# Mutating an antibody Fv against a Halosimplex Hsp20 protein

The target is an Hsp20/alpha crystallin family protein from Halosimplex: MTQHPDHDVELYRDDGVYRVFVDLPGFDPEEIDVAWVHHRLTVSARRTGGPGSSRVFDHEVNVPRAVDTEAITATYREGVLDVELPVDPGESPPGRRIEIEK

The starting Fv, numbered sequentially along each chain: VH: EVQLVESGAEVKKPGSSVKVSCMASGGSFRISRVSWVRQAPGQGLEWMGGIPRFRGPANYAQKFQGRVTITADASTSTVYMELSSLRSEDTAVYYCAREKLWASDDTDHYYLDVWGQGTTVTVSS VL: QSALTQPASLSGSPGQSITISCSGSSSNNIDGNAVSWYQQHPGKAPKLIIYDVSKRPSGVSDRLSGSKSGTTASLTISGLQAEDEADYYCSSDEDSRTFVFGGGTKLTVL

Computed backbone of the complex, before any changes:
């Protein structure tokens, strides 16, 4: 069970799609790295115009449901990273009915 | 720490409109989602609508559809609620509140974690 | 009016435990949804005290606890104190991003 931080990252869900918004003003898209690893969306950003280019943002968002990883998309507009993560249509919570003996 | 600050009290005549603002301080409002909730004197809380900023347009409770418009201004980190065709029954305190999502294995749950101080709107002849 | 039903008022003495119920209907079924609770003192804005049925935000006393069974959610306040005198609202989100509130419970401590 996971939750994103309050101020720079927001997680939403609409109609079978998770969306992650990251407030990342002042970067070029090539300075932002977005990856999906297992159940986590990772977002990092680094400045390339300074001495010794370094990572200045790094965050992980856990998404507890199965995601269609081949359908993940990302756009960066007006300083906001917008990642769309469709829920896998076949996903359901793992579980089965346990029969109770008399 | 995020705080939501609403515009000041309004006195309005029936048939007019009111526009209440909600501005965040102490945090980014650009990606936050905001609900509007009102409370008439001596009454309970009533959800009016909200704006899911990066998903599309605002959505509204059916009771207010057609009379309420919720908008956001990214450049000023401000959300607005405008209620038109005011009636005396619209006399209430109007709250803005930040929406949050808690996602789990079983359920997704939206809740209102930070509230503005409220804006009193009085509609009288 | 409200799809979530709460008792209109409850009272208790200091030190007692009290439980406020919030019951859904089949059309506003709490059974499949989480519930949040809000506390409102007179003249003040509501304050989130419980989310996701039983979770407390930072700064909320552990005397307040939440639970759910079937179509009923419950808020329990143990060790009742004068400052617990307030109005309490349960809420559930219906559909995608629509919220509904219970009618509210006025808690009196005496």
């Amino acid at each position: 069970m996971t939750q994103h931080p309050d101020h720079d990252v927001e997680l939403y869900r609409d109609d079978g799609v998770y969306r992650v918004f990251v407030d990342l003003p002042g970067f070029d898209p090539e300075e932002i790295d977005v990856a999906w690893v297992h159940h986590r969306l990772t977002v990092s950003a680094r400045r390339t115009g300074g001495p010794g280019s370094s990572r200045v943002f790094d965050h992980e968002v856990n998404v507890p449901r199965a995601v269609d990883t081949e359908a993940i998309t990302a756009t960066y507009r007006e300083g906001v990273l917008d990642v769309e993560l469709p829920v896998d249509p076949g996903e359901s919570p793992p579980g089965r009915r346990i029969e109770i003996e008399k | 720490e995020v705080q939501l600050v609403e515009s000041g009290a309004e006195v309005k005549k029936p048939g007019s409109s009111v526009k209440v603002s909600c501005m965040a301080s102490g945090g980014s409002f650009r990606i936050s989602r905001v609900s509007w909730v009102r409370q008439a004197p001596g009454q309970g809380l009533e959800w009016m609508g909200g704006i899911p900023r990066f998903r599309g347009p605002a959505n509204y409770a059916q009771k207010f559809q057609g009379r309420v418009t919720i908008t956001a201004d990214a450049s000023t980190s401000t959300v607005y609620m405008e209620l038109s065709s005011l009636r005396s029954e619209d006399t209430a305190v109007y709250y803005c509140a930040r929406e949050k999502l808690w996602a789990s294995d079983d359920t997704d749950h939206y809740y209102l974690d930070v509230w503005g101080q409220g804006t009193t709107v009085t509609v009288s002849s | 009016q409200s799809a979530l039903t709460q008792p209109a008022s409850l009272s208790g003495s200091p030190g007692q435990s009290i439980t406020i119920s919030c019951s859904g209907s089949s059309s506003n079924n709490i059974d499949g949804n989480a519930v949040s609770w809000y506390q409102q003192h007179p003249g003040k804005a509501p304050k989130l005290i419980i989310y996701d049925v039983s979770k407390r935000p930072s700064g909320v006393s552990d005397r307040l606890s939440g639970s759910k069974s079937g179509t009923t959610a419950s808020l329990t306040i143990s060790g009742l104190q004068a400052e617990d005198e307030a109005d309490y609202y349960c809420s559930s989100d219906e559909d995608s991003r629509t919220f509904v509130f219970g009618g509210g419970t006025k808690l009196t401590v005496l």

All structures and effects on binding described here come from computational prediction, and none has been measured.

## CDR-H3 and CDR-H1

The starting Fv serves as the reference until a candidate beats it. The first mutation is VH D108G in CDR-H3, where the aspartate lies against target R13, forms a salt bridge with it and hydrogen-bonds to target Y18. The D108G variant is predicted to leave this binder less able to bind the target, so it is dropped. No reliable pose emerges. Glycine removes the carboxylate and loosens the backbone, and either change could unsettle the loop.

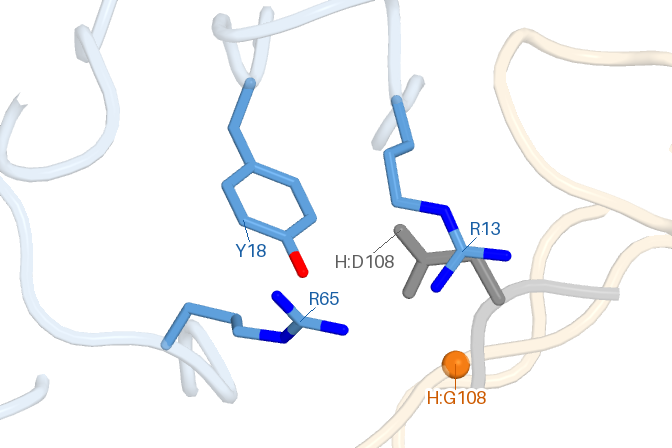
VH D108G near target R13, Y18 and R65, with the old side chain in gray, the new in orange and target residues in blue. Dashes in these pictures mark polar contacts in a single prediction; a bond that most other predictions lack is treated as absent in the text.

The next candidate combines VH S28Y in CDR-H1 with VH D106N and Y111P in CDR-H3. S28 hydrogen-bonds to target D23, the D106 backbone bonds to target R65, and Y111 has no consistent target contact. When these mutations are introduced, the modelled complex is far weaker, and the reference stands. The Fv finds no dependable placement. A bulky ring at 28 or a backbone-restricting proline at 111 could be responsible, but this candidate cannot separate the causes.

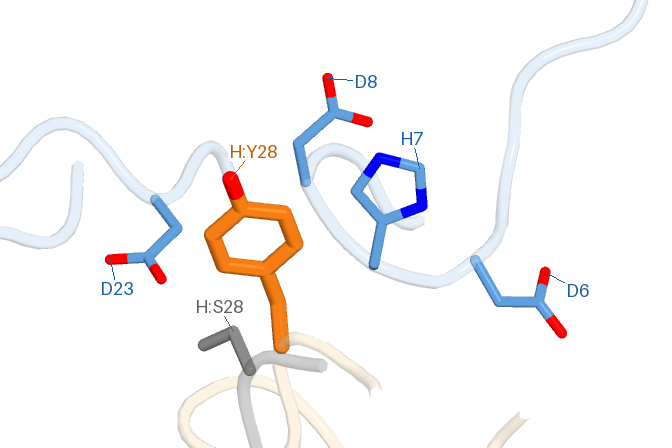
VH S28Y with target D6, H7, D8 and D23.

VH Y110G removes a CDR-H3 tyrosine that hydrogen-bonds to the backbone of target R13. It is worth a look because it hardly moves predicted binding, and the reference is unchanged. The glycine makes no lasting contact, and VH F54 also loses its packing against target F21. These contacts appear dispensable here, a reminder that a hydrogen bond in a model need not contribute much.

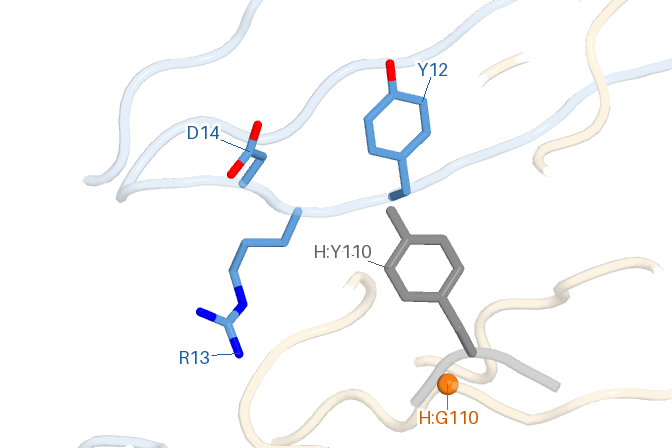
VH Y110G with target Y12, R13 and D14.

VH D106N now comes alone, at the residue whose backbone bonds to target R65. This variant is expected to leave the binder about as able to bind, and it is not adopted. Asparagine keeps the same bond, which does not call for a charged side chain. The earlier triple mutant therefore probably suffered from S28Y, Y111P or the combination.

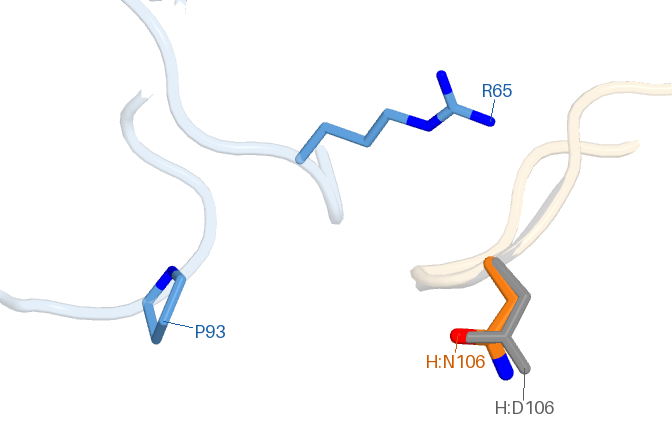
VH D106N with target R65 and P93.

One position along CDR-H3, VH T107N replaces a threonine that only grazes target R65. With asparagine introduced, the predicted complex is tighter, and this candidate becomes the reference. N107 also just grazes R65, so the contacts do not explain the gain. Asparagine accepts backbone conformations that β-branched threonine disfavors, which might suit this loop.

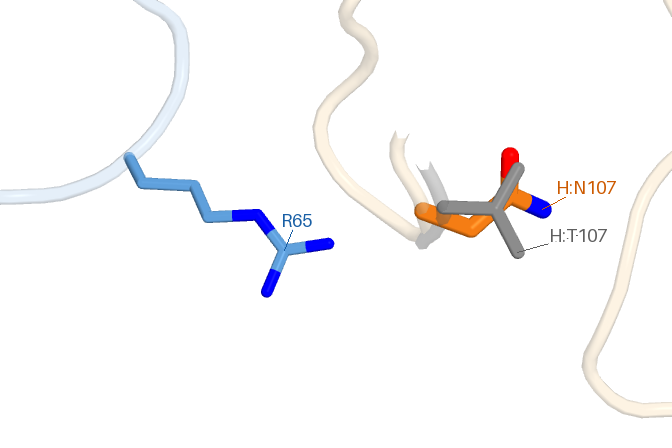
VH T107N beside target R65.

VH S104I changes a small CDR-H3 residue in light contact with target P64 and R65. The mutation is instructive because it severely impairs predicted binding, and serine stays. The model yields no trustworthy pose. A branched hydrophobic side chain may crowd this spot or distort the loop, so even a residue with little contact can be hard to replace.

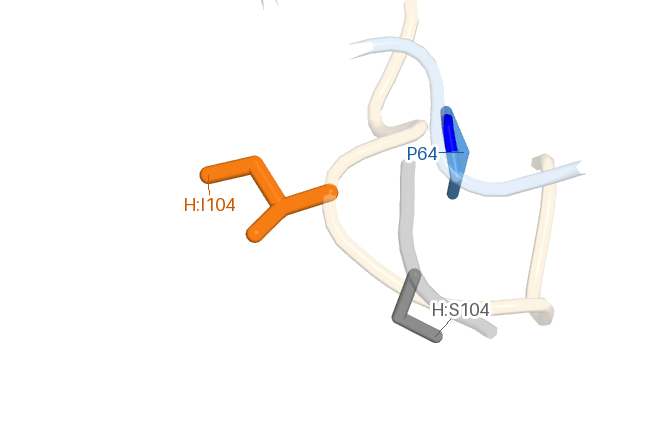
VH S104I beside target P64.

## CDR-L3 and the VH loops

VL D93E lengthens a CDR-L3 aspartate that has no regular contact with the target. The variant is thought to leave the binder roughly as able to bind, so the reference keeps D93. The extra methylene lets glutamate form a salt bridge with target R13, while VL R97 loses a hydrogen bond to the backbone of that same residue. The gain and loss may cancel.

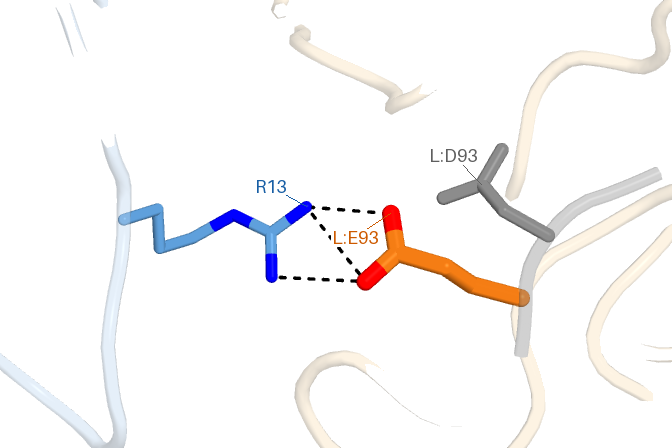
VL D93E beside target R13.

Another candidate joins VH R30H, D106G and N107Y. In CDR-H1, R30 rests against target D23, forms a salt bridge with it and hydrogen-bonds to the backbone of target E78. In the current reference, D106 and N107 only brush target R65. When all three are replaced, the computed complex is much weaker and is set aside. No pose is credible enough to interpret. Histidine is shorter than arginine and mostly uncharged, so it probably serves D23 poorly, but the CDR-H3 mutations could matter as much.

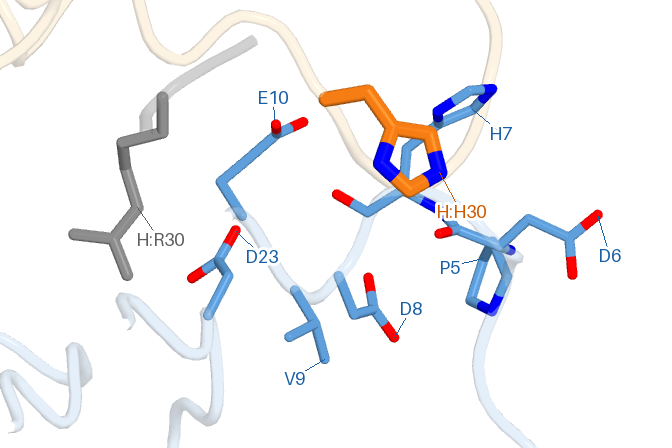
VH R30H overlaid on the reference pose, with target P5, D6, H7, D8, V9, E10 and D23.

VH D106P puts proline at the position that brushes target R65. It deserves attention because it leaves predicted binding essentially unmoved, and it is not carried forward. Proline keeps the light contact. Elsewhere, VH S32 gains a hydrogen bond to target E10 and VH D105 settles against R65, while VL R97 loses its bond to the target R13 backbone. Since both asparagine and proline are tolerated, the charge at 106 seems unimportant.

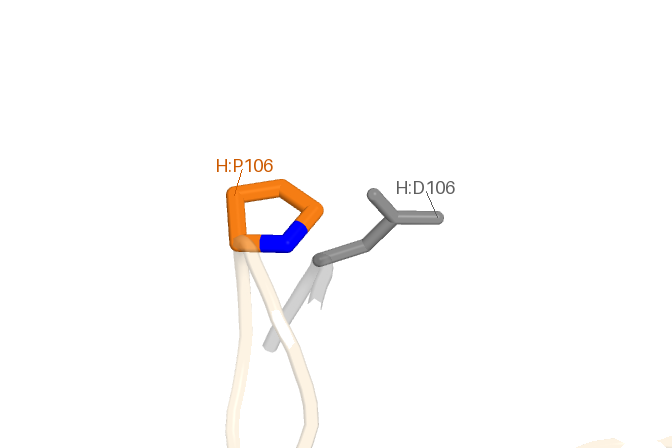
VH D106P, with no target residue near enough to be drawn.

VH R30P, VH L101H and VL R97N together span three loops. R30 engages target D23 and E78, L101 in CDR-H3 nestles against target L11, Y12 and Y18, and R97 in CDR-L3 bonds to the target R13 backbone and pairs with target D14. This variant is predicted to leave the binder far less able to bind, and it is discarded. Its placement is too uncertain to read. Removing arginines from acidic partners and putting a polar ring on a hydrophobic patch are both plausible costs, though no mutation can be singled out.

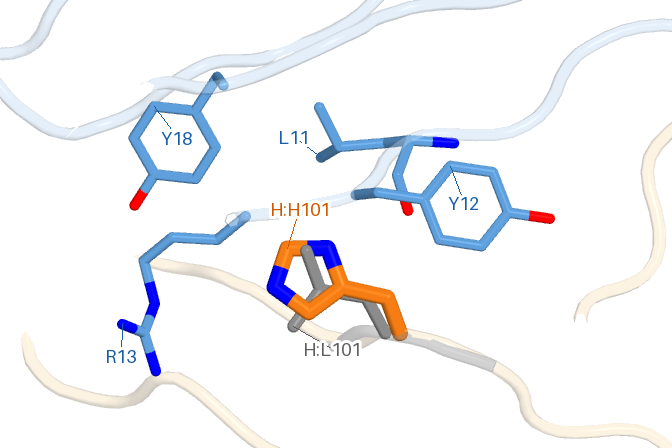
VH L101H overlaid on the reference pose, with target L11, Y12, R13 and Y18.

VH A103S adds a hydroxyl to a CDR-H3 alanine that now makes only slight contact with target L11 and P64. When it is introduced, the modelled complex is little different, and the reference holds. Serine skims those residues and target Y18, while VL R97 again loses its bond to the R13 backbone. A small polar group probably has little to offer these largely nonpolar neighbors.

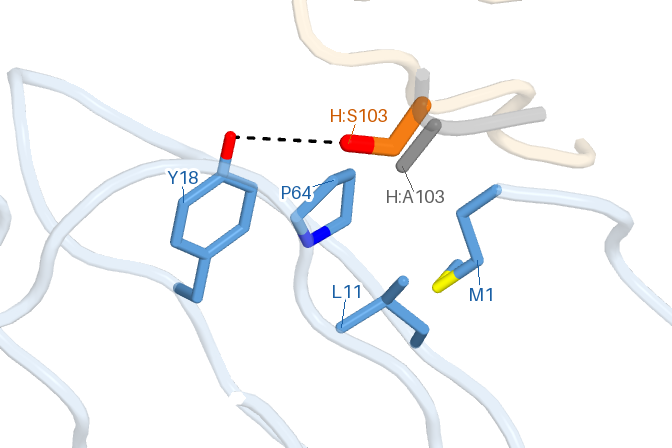
VH A103S with target M1, L11, Y18 and P64.

## CDR-H1, CDR-H2 and neighboring loops

VH R30S tests, on its own, the arginine that pairs with target D23 and bonds to the E78 backbone. It is informative because it impairs predicted binding, so R30 is retained. Serine makes only glancing contact with target D23 and V80, and neighboring VH I31 loses its packing on target V9 and D23. VH R98 gains a salt bridge to target E10 and VH R55 no longer sits near the like-charged target R77, but these changes apparently fall short. The reach and charge of R30 probably help seat CDR-H1.

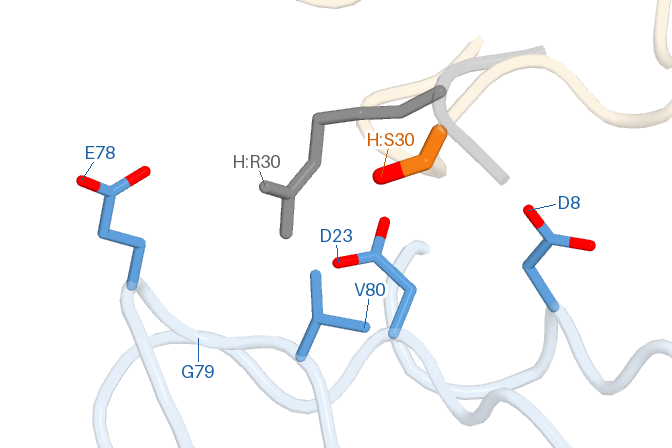
VH R30S with target D8, D23, E78, G79 and V80.

The following candidate carries VH R33V, VH A103V and VL D93E. R33 in CDR-H1 leans on target Y12 and bonds to it through the backbone, A103 lightly meets target L11 and P64, and D93 has no stable contact. This variant is expected to leave the binder better able to bind, and all three mutations enter the reference.

V33 only skims target E10 and Y12, but VH P52 now packs against Y12. V103 fits against target Y18, P64 and R65, and the backbones of VH S104 and N107 gain bonds to R65. VL E93 pairs with target R13, while VL R97 loses its links to R13 and D14. Valine may fill the space at 103 better than alanine or serine. D93E was neutral alone, which points toward the valines or a joint effect, but neither valine is tested separately.

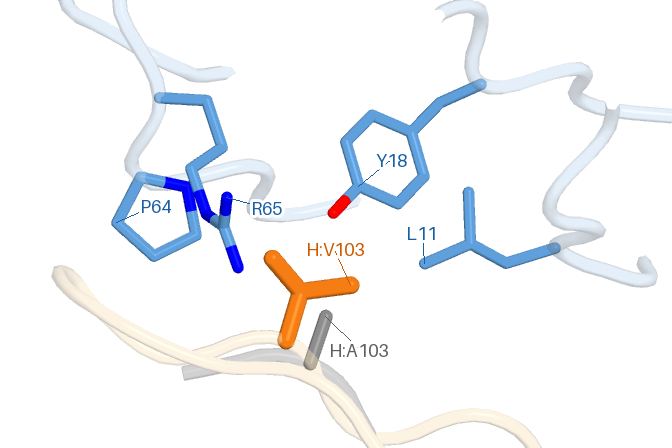
VH A103V with target L11, Y18, P64 and R65.

VH R55G removes a CDR-H2 arginine that sits near another positive charge, target R77. With glycine introduced, the predicted complex is about as tight as before, so R55 remains. G55 has no persistent target contact. The apparent repulsion may cost little, perhaps because flexible, exposed arginines can avoid each other.

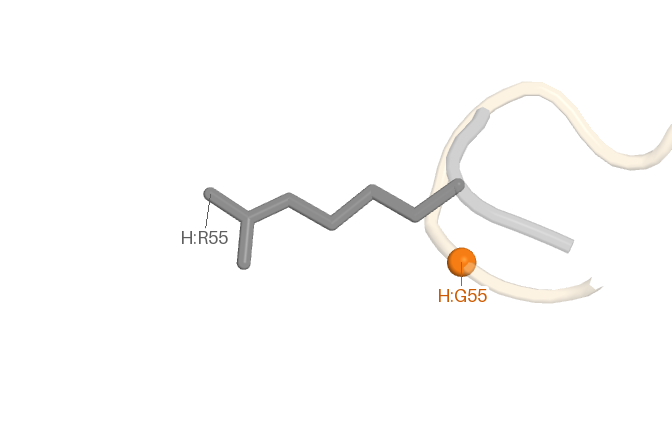
VH R55G, with the previous binder overlaid on the new pose and no target residue near enough to be drawn.

Next come VH G27R and R30P in CDR-H1, with VH P52D in CDR-H2. G27 grazes target H7, R30 holds target D23 and E78, and P52 lies against target Y12. The combination is worth examining because it weakens predicted binding, and it is left behind.

The pose shifts. R27 packs and pairs with target D8, but P30 only brushes target E10 and V80, and D52 lands near the like-charged target D14. VH F29 gains packing on target E10 and D23, and VH S32 on target F21. Meanwhile, VH I31 loses target D8 and V9, and framework residue VH V2 loses H7. The new salt bridge presumably cannot offset the lost R30 contacts and the acid at 52, though their individual effects are unknown.

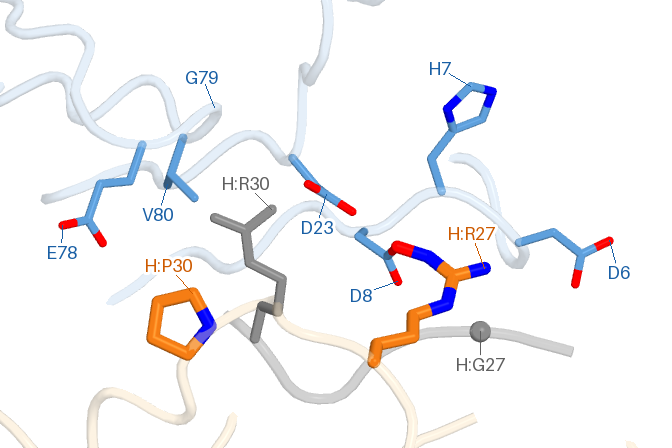
VH R30P and G27R with target D6, H7, D8, D23, E78, G79 and V80.

VH P52F places an aromatic ring where proline contacts target Y12. The variant is predicted to leave the binder better able to bind, and it becomes the reference. F52 packs against both Y12 and target F21. Nearby, VH R53 gains a salt bridge to target E78 and VH R55 comes to rest on Y12, while the VH D105 backbone gains a bond to target R65. The larger ring likely covers the target's aromatic patch more fully, and replacing proline may also let CDR-H2 adjust.

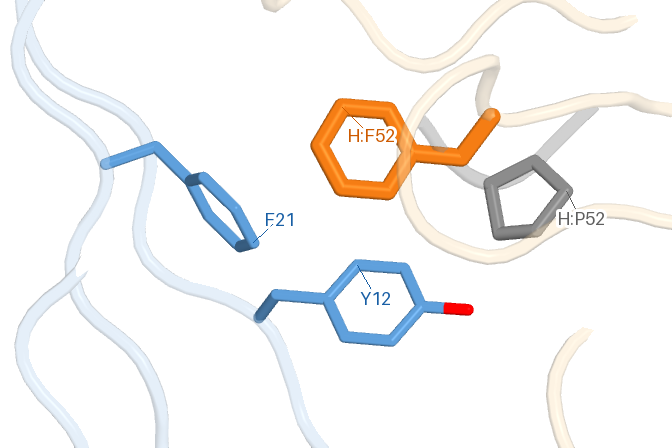
VH P52F with target Y12 and F21.

## The interface as a whole

The best design carries VH R33V, P52F, A103V and T107N with VL D93E. It is predicted to bind far better than the starting Fv, although confidence in the modelled interface is only moderate.

Its sequence is: VH: EVQLVESGAEVKKPGSSVKVSCMASGGSFRISVVSWVRQAPGQGLEWMGGIFRFRGPANYAQKFQGRVTITADASTSTVYMELSSLRSEDTAVYYCAREKLWVSDDNDHYYLDVWGQGTTVTVSS VL: QSALTQPASLSGSPGQSITISCSGSSSNNIDGNAVSWYQQHPGKAPKLIIYDVSKRPSGVSDRLSGSKSGTTASLTISGLQAEDEADYYCSSEEDSRTFVFGGGTKLTVL

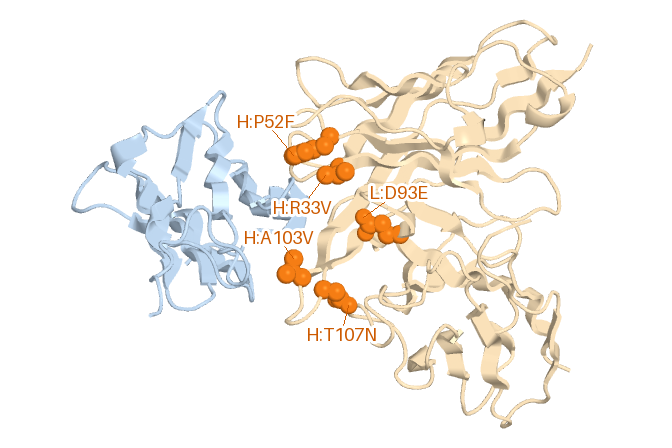
The final complex, with the target in pale blue, the binder in pale orange and side chains that differ from the start as orange spheres.

The predictions favor nonpolar side chains over the target's strands. VH I31 spans target D8 to E10 and F21 to D23, aromatic VH F52 covers Y12 and F21, and VH F54 meets F21 and V80. VH L101 and V103 cover the patch around target L11 and Y18, with V103 extending to P64. Of these residues, F52 has the most direct support from a single mutation.

Around that core, the predictions favor complementary charges, especially arginine at VH 30 for target D23 and aspartate at VH 108 for target R13. VH K100 with target E10, VH R53 with E78 and VL E93 with R13 add pairings of less certain value. Beside target R65, CDR-H3 bonds through its backbone, and the preference is for a small serine at VH 104 and asparagine at 107. VH 55, 106 and 110 each tolerated a single replacement in the reference of the time.

The changes to avoid are stripping the charged side chain from VH 30 or 108 and putting a bulky hydrophobic residue at VH 104. An acid at VH 52 and a polar ring at VH 101 are also suspect, although both appear only alongside other mutations.